User: What is the target, and where is its site?

Advisor: It is a bacterial SCP domain-containing protein. The site considered here is an exposed run of loop with parts of the neighbouring helices and a strand.

User: Here is the target sequence: MSDAPTDLFSAINAERTARGLPALAWDADVASVAQERSDDMAALGYFSHTSPTGETAFSLMDARGIPYGWAGENLARNNYPADQQVAVAIQDLMASAPHCDNLLSANYTYLGVGVAQDGAGMVYYTMIFIGPP

The starting antibody Fv is: VH: QVQLVQSGSEVKKPGASVKVSCKASGYDFLQALISWVRQAPGQGLEWMGWILIKKGKTKYGNNLQGRVTVTTDTSTATAYMEVRSLTSDDTAVYYCARTDVRNPDTGFDVWGQGTLVTVSS VL: DVVMTQSPLSLPVTLGQPASISCRSSQSLLDSYGDNLLNWFQQRPGQSPRRLIYKGSNRASGVPDRFSGSGSGTTFTLKISRVEAEDVGIYYCMQNLKQPRTFGQGTKVEIK

Co-folded model of the target and the binder:
Amino acid sequence: MSDAPTDLFSAINAERTARGLPALAWDADVASVAQERSDDMAALGYFSHTSPTGETAFSLMDARGIPYGWAGENLARNNYPADQQVAVAIQDLMASAPHCDNLLSANYTYLGVGVAQDGAGMVYYTMIFIGPP
Amino acid sequence: QVQLVQSGSEVKKPGASVKVSCKASGYDFLQALISWVRQAPGQGLEWMGWILIKKGKTKYGNNLQGRVTVTTDTSTATAYMEVRSLTSDDTAVYYCARTDVRNPDTGFDVWGQGTLVTVSS
Amino acid sequence: DVVMTQSPLSLPVTLGQPASISCRSSQSLLDSYGDNLLNWFQQRPGQSPRRLIYKGSNRASGVPDRFSGSGSGTTFTLKISRVEAEDVGIYYCMQNLKQPRTFGQGTKVEIK
Repeated sequence: MSDAPTDLFSAINAERTARGLPALAWDADVASVAQERSDDMAALGYFSHTSPTGETAFSLMDARGIPYGWAGENLARNNYPADQQVAVAIQDLMASAPHCDNLLSANYTYLGVGVAQDGAGMVYYTMIFIGPP
Repeated sequence: QVQLVQSGSEVKKPGASVKVSCKASGYDFLQALISWVRQAPGQGLEWMGWILIKKGKTKYGNNLQGRVTVTTDTSTATAYMEVRSLTSDDTAVYYCARTDVRNPDTGFDVWGQGTLVTVSS
Repeated sequence: DVVMTQSPLSLPVTLGQPASISCRSSQSLLDSYGDNLLNWFQQRPGQSPRRLIYKGSNRASGVPDRFSGSGSGTTFTLKISRVEAEDVGIYYCMQNLKQPRTFGQGTKVEIK
């Protein structure tokens, strides 16, 4: 396994700084929520911002007392070879207007990334962005 | 082909317990959230609780005051619902219903045939 | 809990004529992706419920095209374009956004 969470975090910041936006800081608490989201999708086989039991990135952050004024979630999945996985995820997100808008929002200051792979080789990426109240 | 088949009707006295079974076929039993819904005679539908089978996670309705337990037996692809301390207000048809965890926002896509539980002295 | 309110509670209809059932929720059923998490179920006499509509307007597999769902947010409608004898029964809406899942009171459709 490559260091996919770090690679995706760096790739997101490269897209932001190329466009004159500040790089996002890594937030370990937000990343733990992102990891839980990816683990859940890989374990249960869904791909959605809402889990089968009704949980979201926002409800999980609220339950953990993570403060934010702005928040967003991007999801991606693919089963490409490990050396292509992050590049394909970024390409797909940048090609989608809603996902691109999240990636490039000036309202965010922190990012957490989670990554999980299922038994069939599908990789699930969760990116959670937050900004101050 | 996707089916939920429930156990037969039961007559119980107040204070007893009832355990209703719901046997699944035609799909991967672990890929479901099983919900229990009851319907008193001439009344509407009331959600009782669910179980996320793969993780064993449960949630129950507040109106049941801790009297309901939902379990599973994965070796027989069967879900169970038990109601304890029965009163006449618990007389109802009890249904199991499936949510496909891969498409959770589509609601209850398969229902069992229902199990009538009658509570009388 | 999200309160679901149906109207009418009793709906006598003439065969071949349209029928319309309303469902209103005490809070919006839009999720963060713009989907309305509202289901419609049909319960024929003596049978278990079956799903007709999911996500407000999507017809479930095997459901005739005379059934349609519409609405958004807090107000939803189930329509039957031409009522048939087999459509007799009780129709329920259910919100699928919040726990616990909650149902409307039901609308009894019967042929007059």

How should I read the results?

Advisor: Every structure and outcome here is a prediction, with no measured affinity behind it. Residues are numbered sequentially along each chain, and antibody residues are marked heavy or light. Each mutant is compared with the reference, the best design so far. Initially that is the starting Fv, which has no reliable predicted placement on the target.

User: What do heavy K55I in CDR-H2 and heavy R102S in CDR-H3 do?

Advisor: The mutant comes out behind in the prediction. Two positive charges go, but neither design docks convincingly, so there are no contacts to explain why.

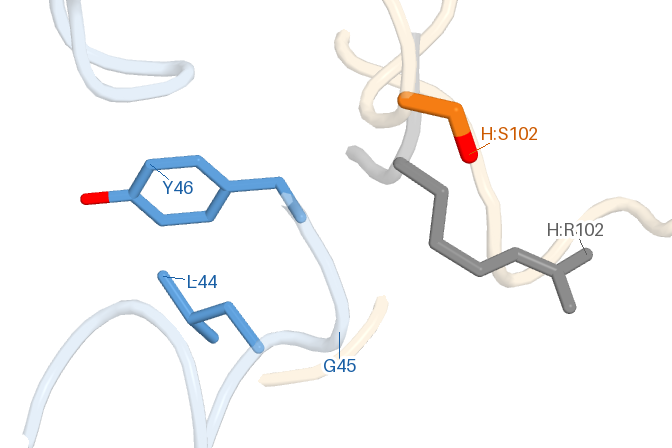
Heavy R102S near target L44, G45 and Y46, with the old side chain gray, the new one orange and target residues blue. The close-ups each come from a single predicted structure, whose polar contacts are dashed; only those that persist from model to model count as bonds in the text.

User: And heavy K54I in CDR-H2, heavy P104L in CDR-H3 and light R101N in CDR-L3?

Advisor: This also falls behind. It removes two charges and a loop-stiffening proline, but the placement stays uncertain and no single mutation can be blamed.

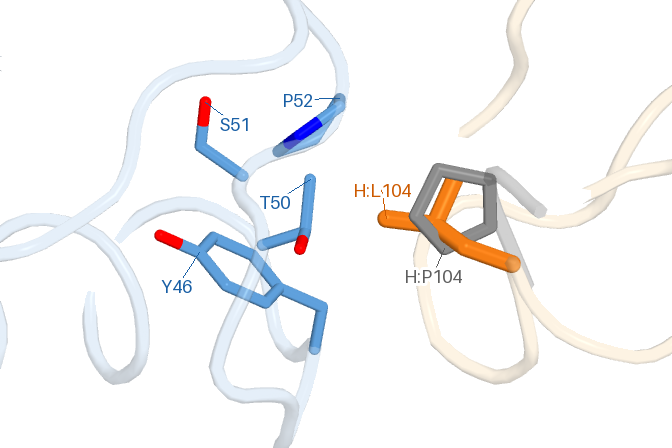
Heavy P104L near target Y46, T50, S51 and P52.

User: What about heavy L52V in CDR-H2 with light Y33T in CDR-L1?

Advisor: The prediction puts it behind. Both side chains shrink, and there is still no dependable interface to examine.

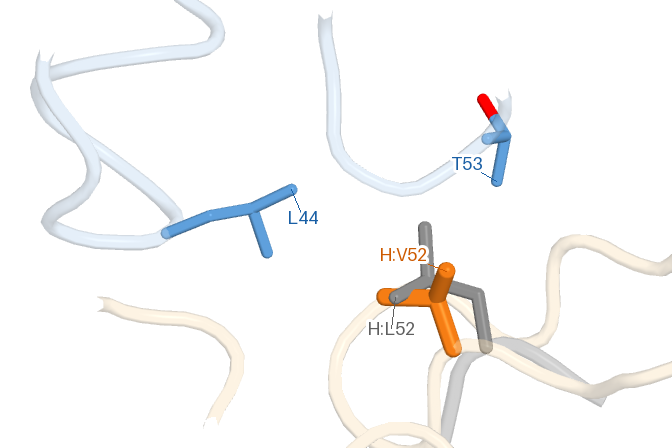
Heavy L52V near target L44 and T53.

User: How does heavy R102Y fare alone?

Advisor: It trails the starting design. An aromatic ring replaces the charge, though without a settled pose the reason is unclear.

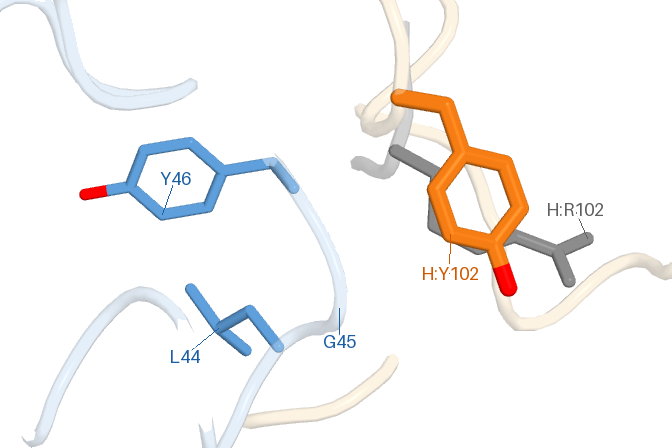
Heavy R102Y near target L44, G45 and Y46.

User: And light D31E, in CDR-L1?

Advisor: That comes out ahead and becomes the reference. The Fv now has a credible placement, with light E31 grazing target H49. Glutamate keeps the charge and adds one methylene, so reach may matter, although so faint a contact hardly explains the gain.

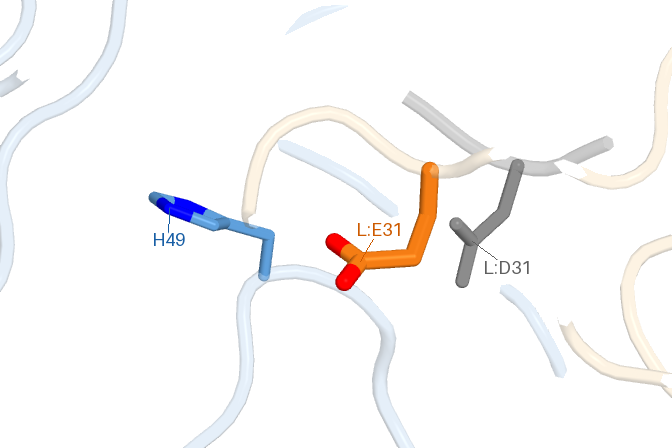
Light D31E near target H49.

User: What happens with heavy I53V and K55R in CDR-H2, plus light S32Y in CDR-L1?

Advisor: The mutant moves ahead, and all three are kept. Light S32 only brushed target H49, whereas the tyrosine lies against target H49, F58 and G72 and hydrogen-bonds to N102 and the backbone of E73. Heavy R55 keeps the lysine's salt bridge to target D40 and its contact with L44, while heavy position 53 makes no lasting contact either way. The tyrosine, offering both a broad ring and a hydroxyl, is the likeliest contributor, but it is not tested alone.

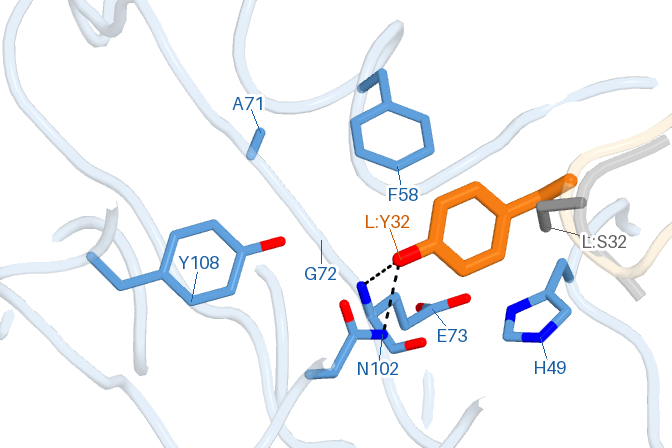
Light S32Y among target H49, F58, A71, G72, E73, N102 and Y108.

User: What about heavy L52G, heavy R102S and light Y33W?

Advisor: It lands far behind, and the pose becomes unreliable. In the reference, heavy L52 rests on target L44 and T53, heavy R102 lies against target G45, and light Y33 sits against target H49 and H99, hydrogen-bonding to N74 and H99. Trimming two side chains and swapping a hydroxyl-bearing ring for a bulkier one may disturb all three patches.

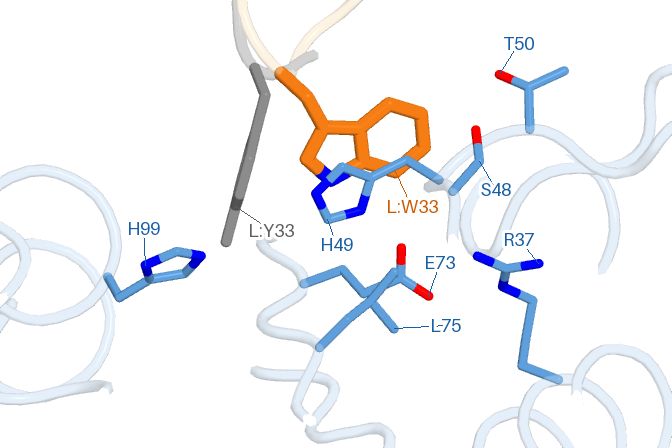
Light Y33W, laid onto the earlier design's pose, with target R37, S48, H49, T50, E73, L75 and H99.

User: And light Y33H with light L97K in CDR-L3?

Advisor: This pair comes out ahead and is carried forward. Light H33 gives up the tyrosine's links to target N74 and H99, but hydrogen-bonds to H49 and nestles against H49 and P98. Light E31 also gains a hydrogen bond to target T50. Light position 97 stays clear of the target, so the compact polar ring is a plausible cause, though not an isolated one.

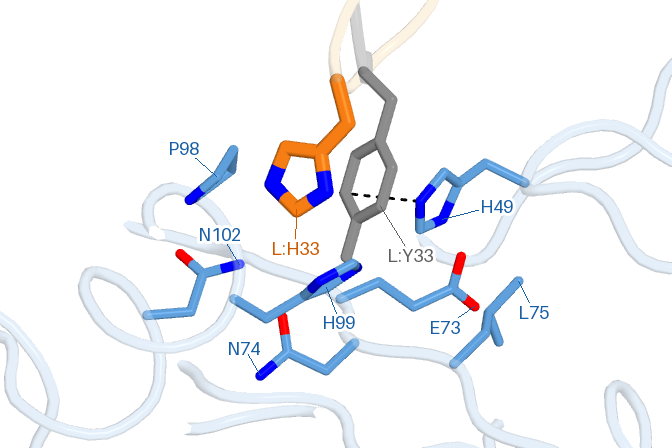
Light Y33H among target H49, E73, N74, L75, P98, H99 and N102.

User: What do heavy W50S in CDR-H2 and heavy P104T do?

Advisor: They leave the mutant far behind. Serine loses the tryptophan's contact with target T53, and threonine keeps the proline's contact with target P52 but not Y46. Heavy R55 also leaves target L44, and hydrogen bonds vanish from heavy D105 to target S48 and from light E31 to target T50. Heavy K59 picks up target T53 and a salt bridge to E55, apparently too little compensation. The two rings may help seat the whole interface.

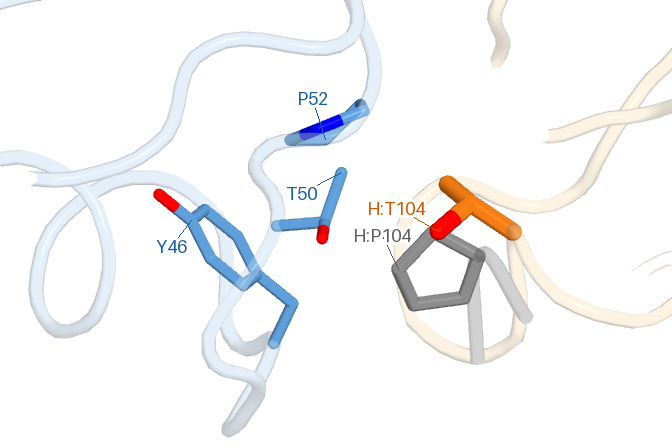
Heavy P104T near target Y46, T50 and P52.

User: How about light E31Q?

Advisor: The prediction places it ahead, making it the reference. Both residues hydrogen-bond to target T50, so the contacts do not explain the difference. A neutral amide of the same length may simply cost less to bury than a carboxylate.

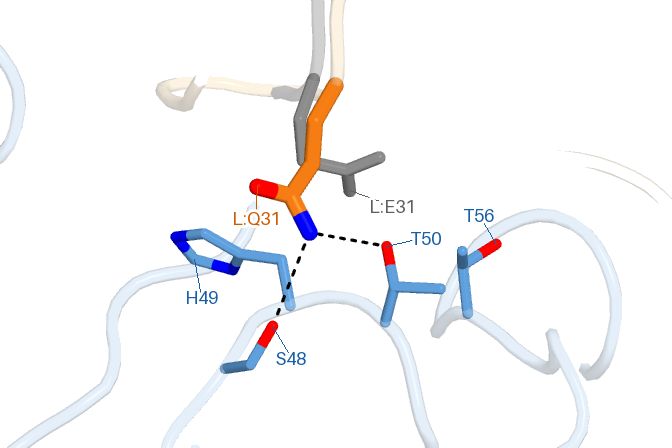
Light E31Q near target S48, H49, T50 and T56.

User: And heavy L52Q with heavy R55H?

Advisor: That combination drops far behind. Glutamine still meets target T53, but histidine loses the salt bridge to target D40 and only skims L44. Heavy K57 gains contact and a hydrogen bond with target T53, without rescuing the design. Histidine is shorter and mostly neutral, so the lost charge pair is the likely problem, though the glutamine may contribute.

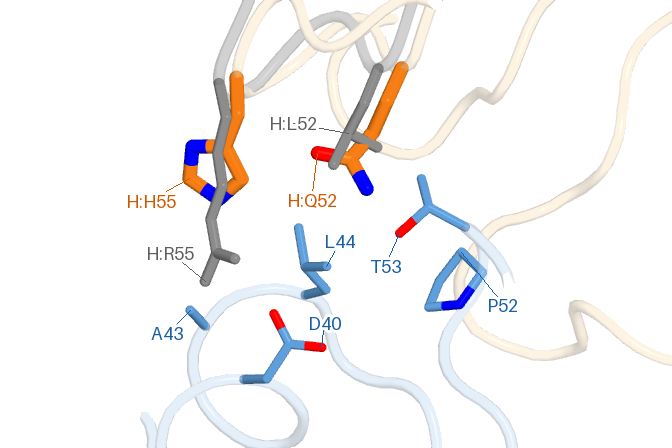
Heavy L52Q and R55H near target D40, A43, L44, P52 and T53.

User: What about heavy L33K in CDR-H1 with light Q31D?

Advisor: It comes out far behind, with no trustworthy placement. Heavy L33 lightly touched target P52 and T53, where a charge may be unwelcome. Light Q31 hydrogen-bonded to target T50, and aspartate may be too short to do so, which fits the earlier gain from light D31E.

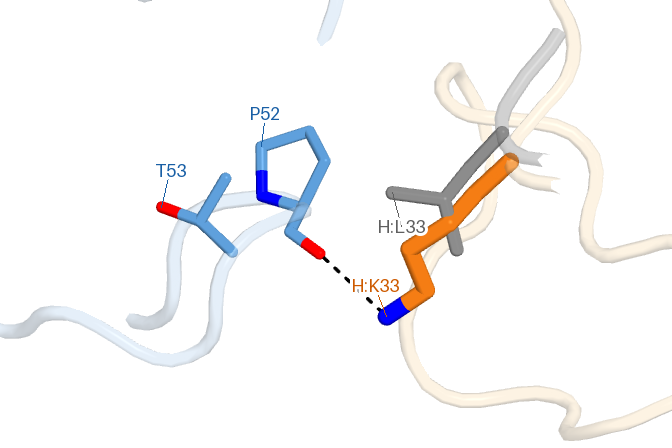
Heavy L33K near target P52 and T53.

User: What comes of heavy K54A and D105T with light D35E and R101Y?

Advisor: This mutant pulls ahead, and all four are kept. In CDR-H3, heavy D105 just reached target S48, while threonine sits against T50, perhaps helped by its methyl group. Heavy A54 loses the lysine's hydrogen bond to the target A43 backbone and only grazes L44. Light position 35 in CDR-L1 stays off the target, and light 101 still brushes target P52. Light H33 rests on target H49 but leaves P98. The credit cannot be divided among the four.

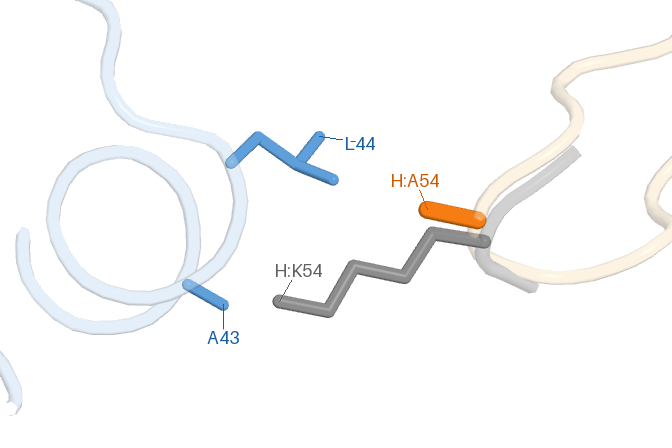
Heavy K54A near target A43 and L44.

User: And heavy L33T with heavy T105S?

Advisor: Together they fall behind. Heavy T33 keeps a faint touch on target P52 but loses T53, and heavy S105 only skims target T50. Both remove nonpolar surface, which probably loosens the fit against this loop.

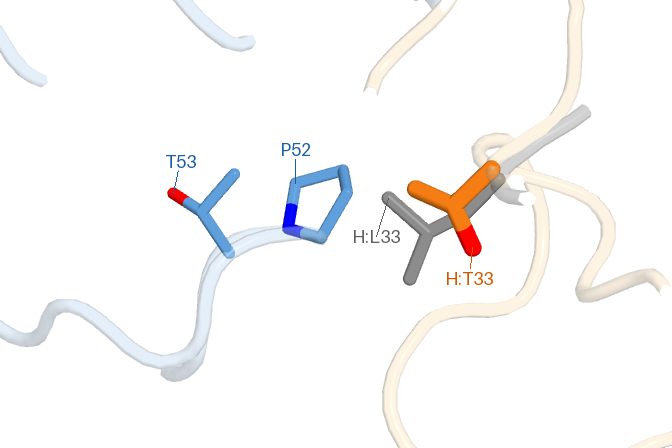
Heavy L33T near target P52 and T53.

User: What about heavy K57G in CDR-H2 with light Y101F?

Advisor: The prediction has it behind the reference. Glycine forfeits the lysine's salt bridge to target E55, and phenylalanine loses the tyrosine's slight contact with target P52. The salt bridge looks the larger loss, but the two are not separated.

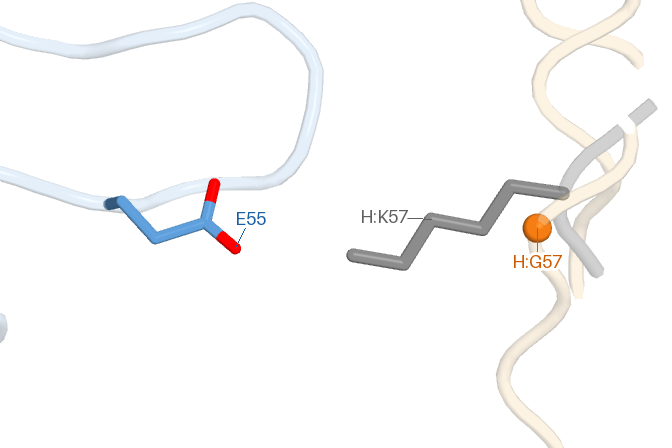
Heavy K57G near target E55.

User: And heavy A54P?

Advisor: It comes out about level, so alanine stays. Proline sits more fully against target L44, yet the added contact brings no clear predicted gain.

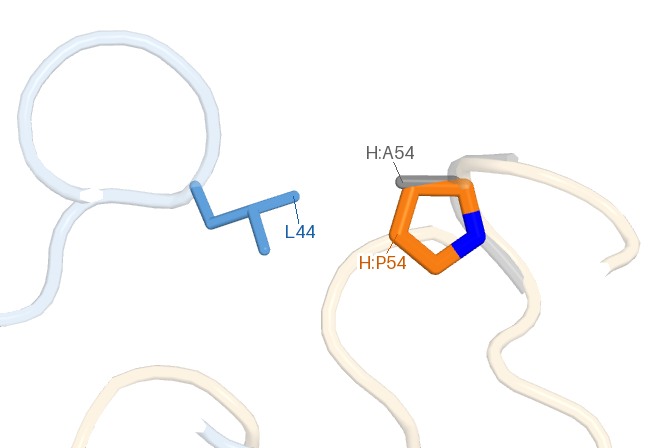
Heavy A54P near target L44.

User: Which design is best overall?

Advisor: The best carries heavy I53V, K54A, K55R and D105T, with light D31Q, S32Y, Y33H, D35E, L97K and R101Y. It comes out far ahead of the start, with a confidently predicted interface.

Its sequence is: VH: QVQLVQSGSEVKKPGASVKVSCKASGYDFLQALISWVRQAPGQGLEWMGWILVARGKTKYGNNLQGRVTVTTDTSTATAYMEVRSLTSDDTAVYYCARTDVRNPTTGFDVWGQGTLVTVSS VL: DVVMTQSPLSLPVTLGQPASISCRSSQSLLQYHGENLLNWFQQRPGQSPRRLIYKGSNRASGVPDRFSGSGSGTTFTLKISRVEAEDVGIYYCMQNKKQPYTFGQGTKVEIK

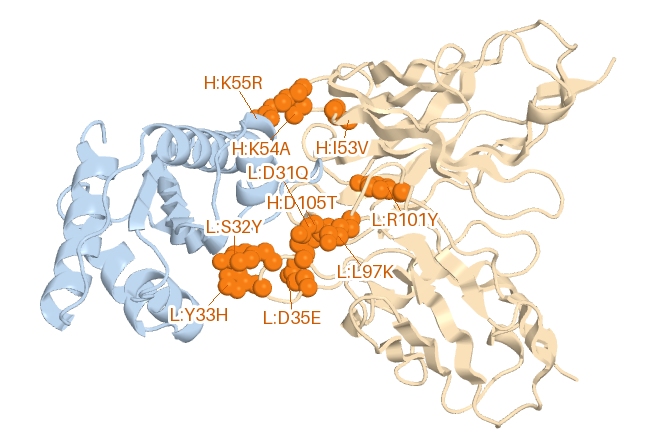
The whole final complex, with the target pale blue, the binder pale orange and side chains that differ from the start as orange spheres.

User: So what does this target want from a binder?

Advisor: The predictions favor close coverage of its loop, with positive charges at the flanks. Heavy W50 and L52 supply nonpolar bulk against target T53, whose backbone hydrogen-bonds to light Q99. Heavy V101 and P104 cover target P52, with the proline also meeting Y46. Heavy T105 fits target T50, and heavy R102 lies along target G45. Long basic side chains at heavy 55 and 57 pair with target D40 and E55.

Around target H49, the predictions favor tyrosine at light 32, which also reaches target F58, G72, E73 and N102, and a compact polar histidine at light 33. Light 31 does best as neutral glutamine, although its bond to target T50 is not among the final design's main contacts. Heavy 54 takes alanine or proline about equally.

They disfavor aspartate at light 31, losing either salt bridge, and shrinking or adding polarity to the side chains that cover target T50, P52 and T53. Most of these warnings come from combined mutations, so they are firmer for the patches than for any single residue.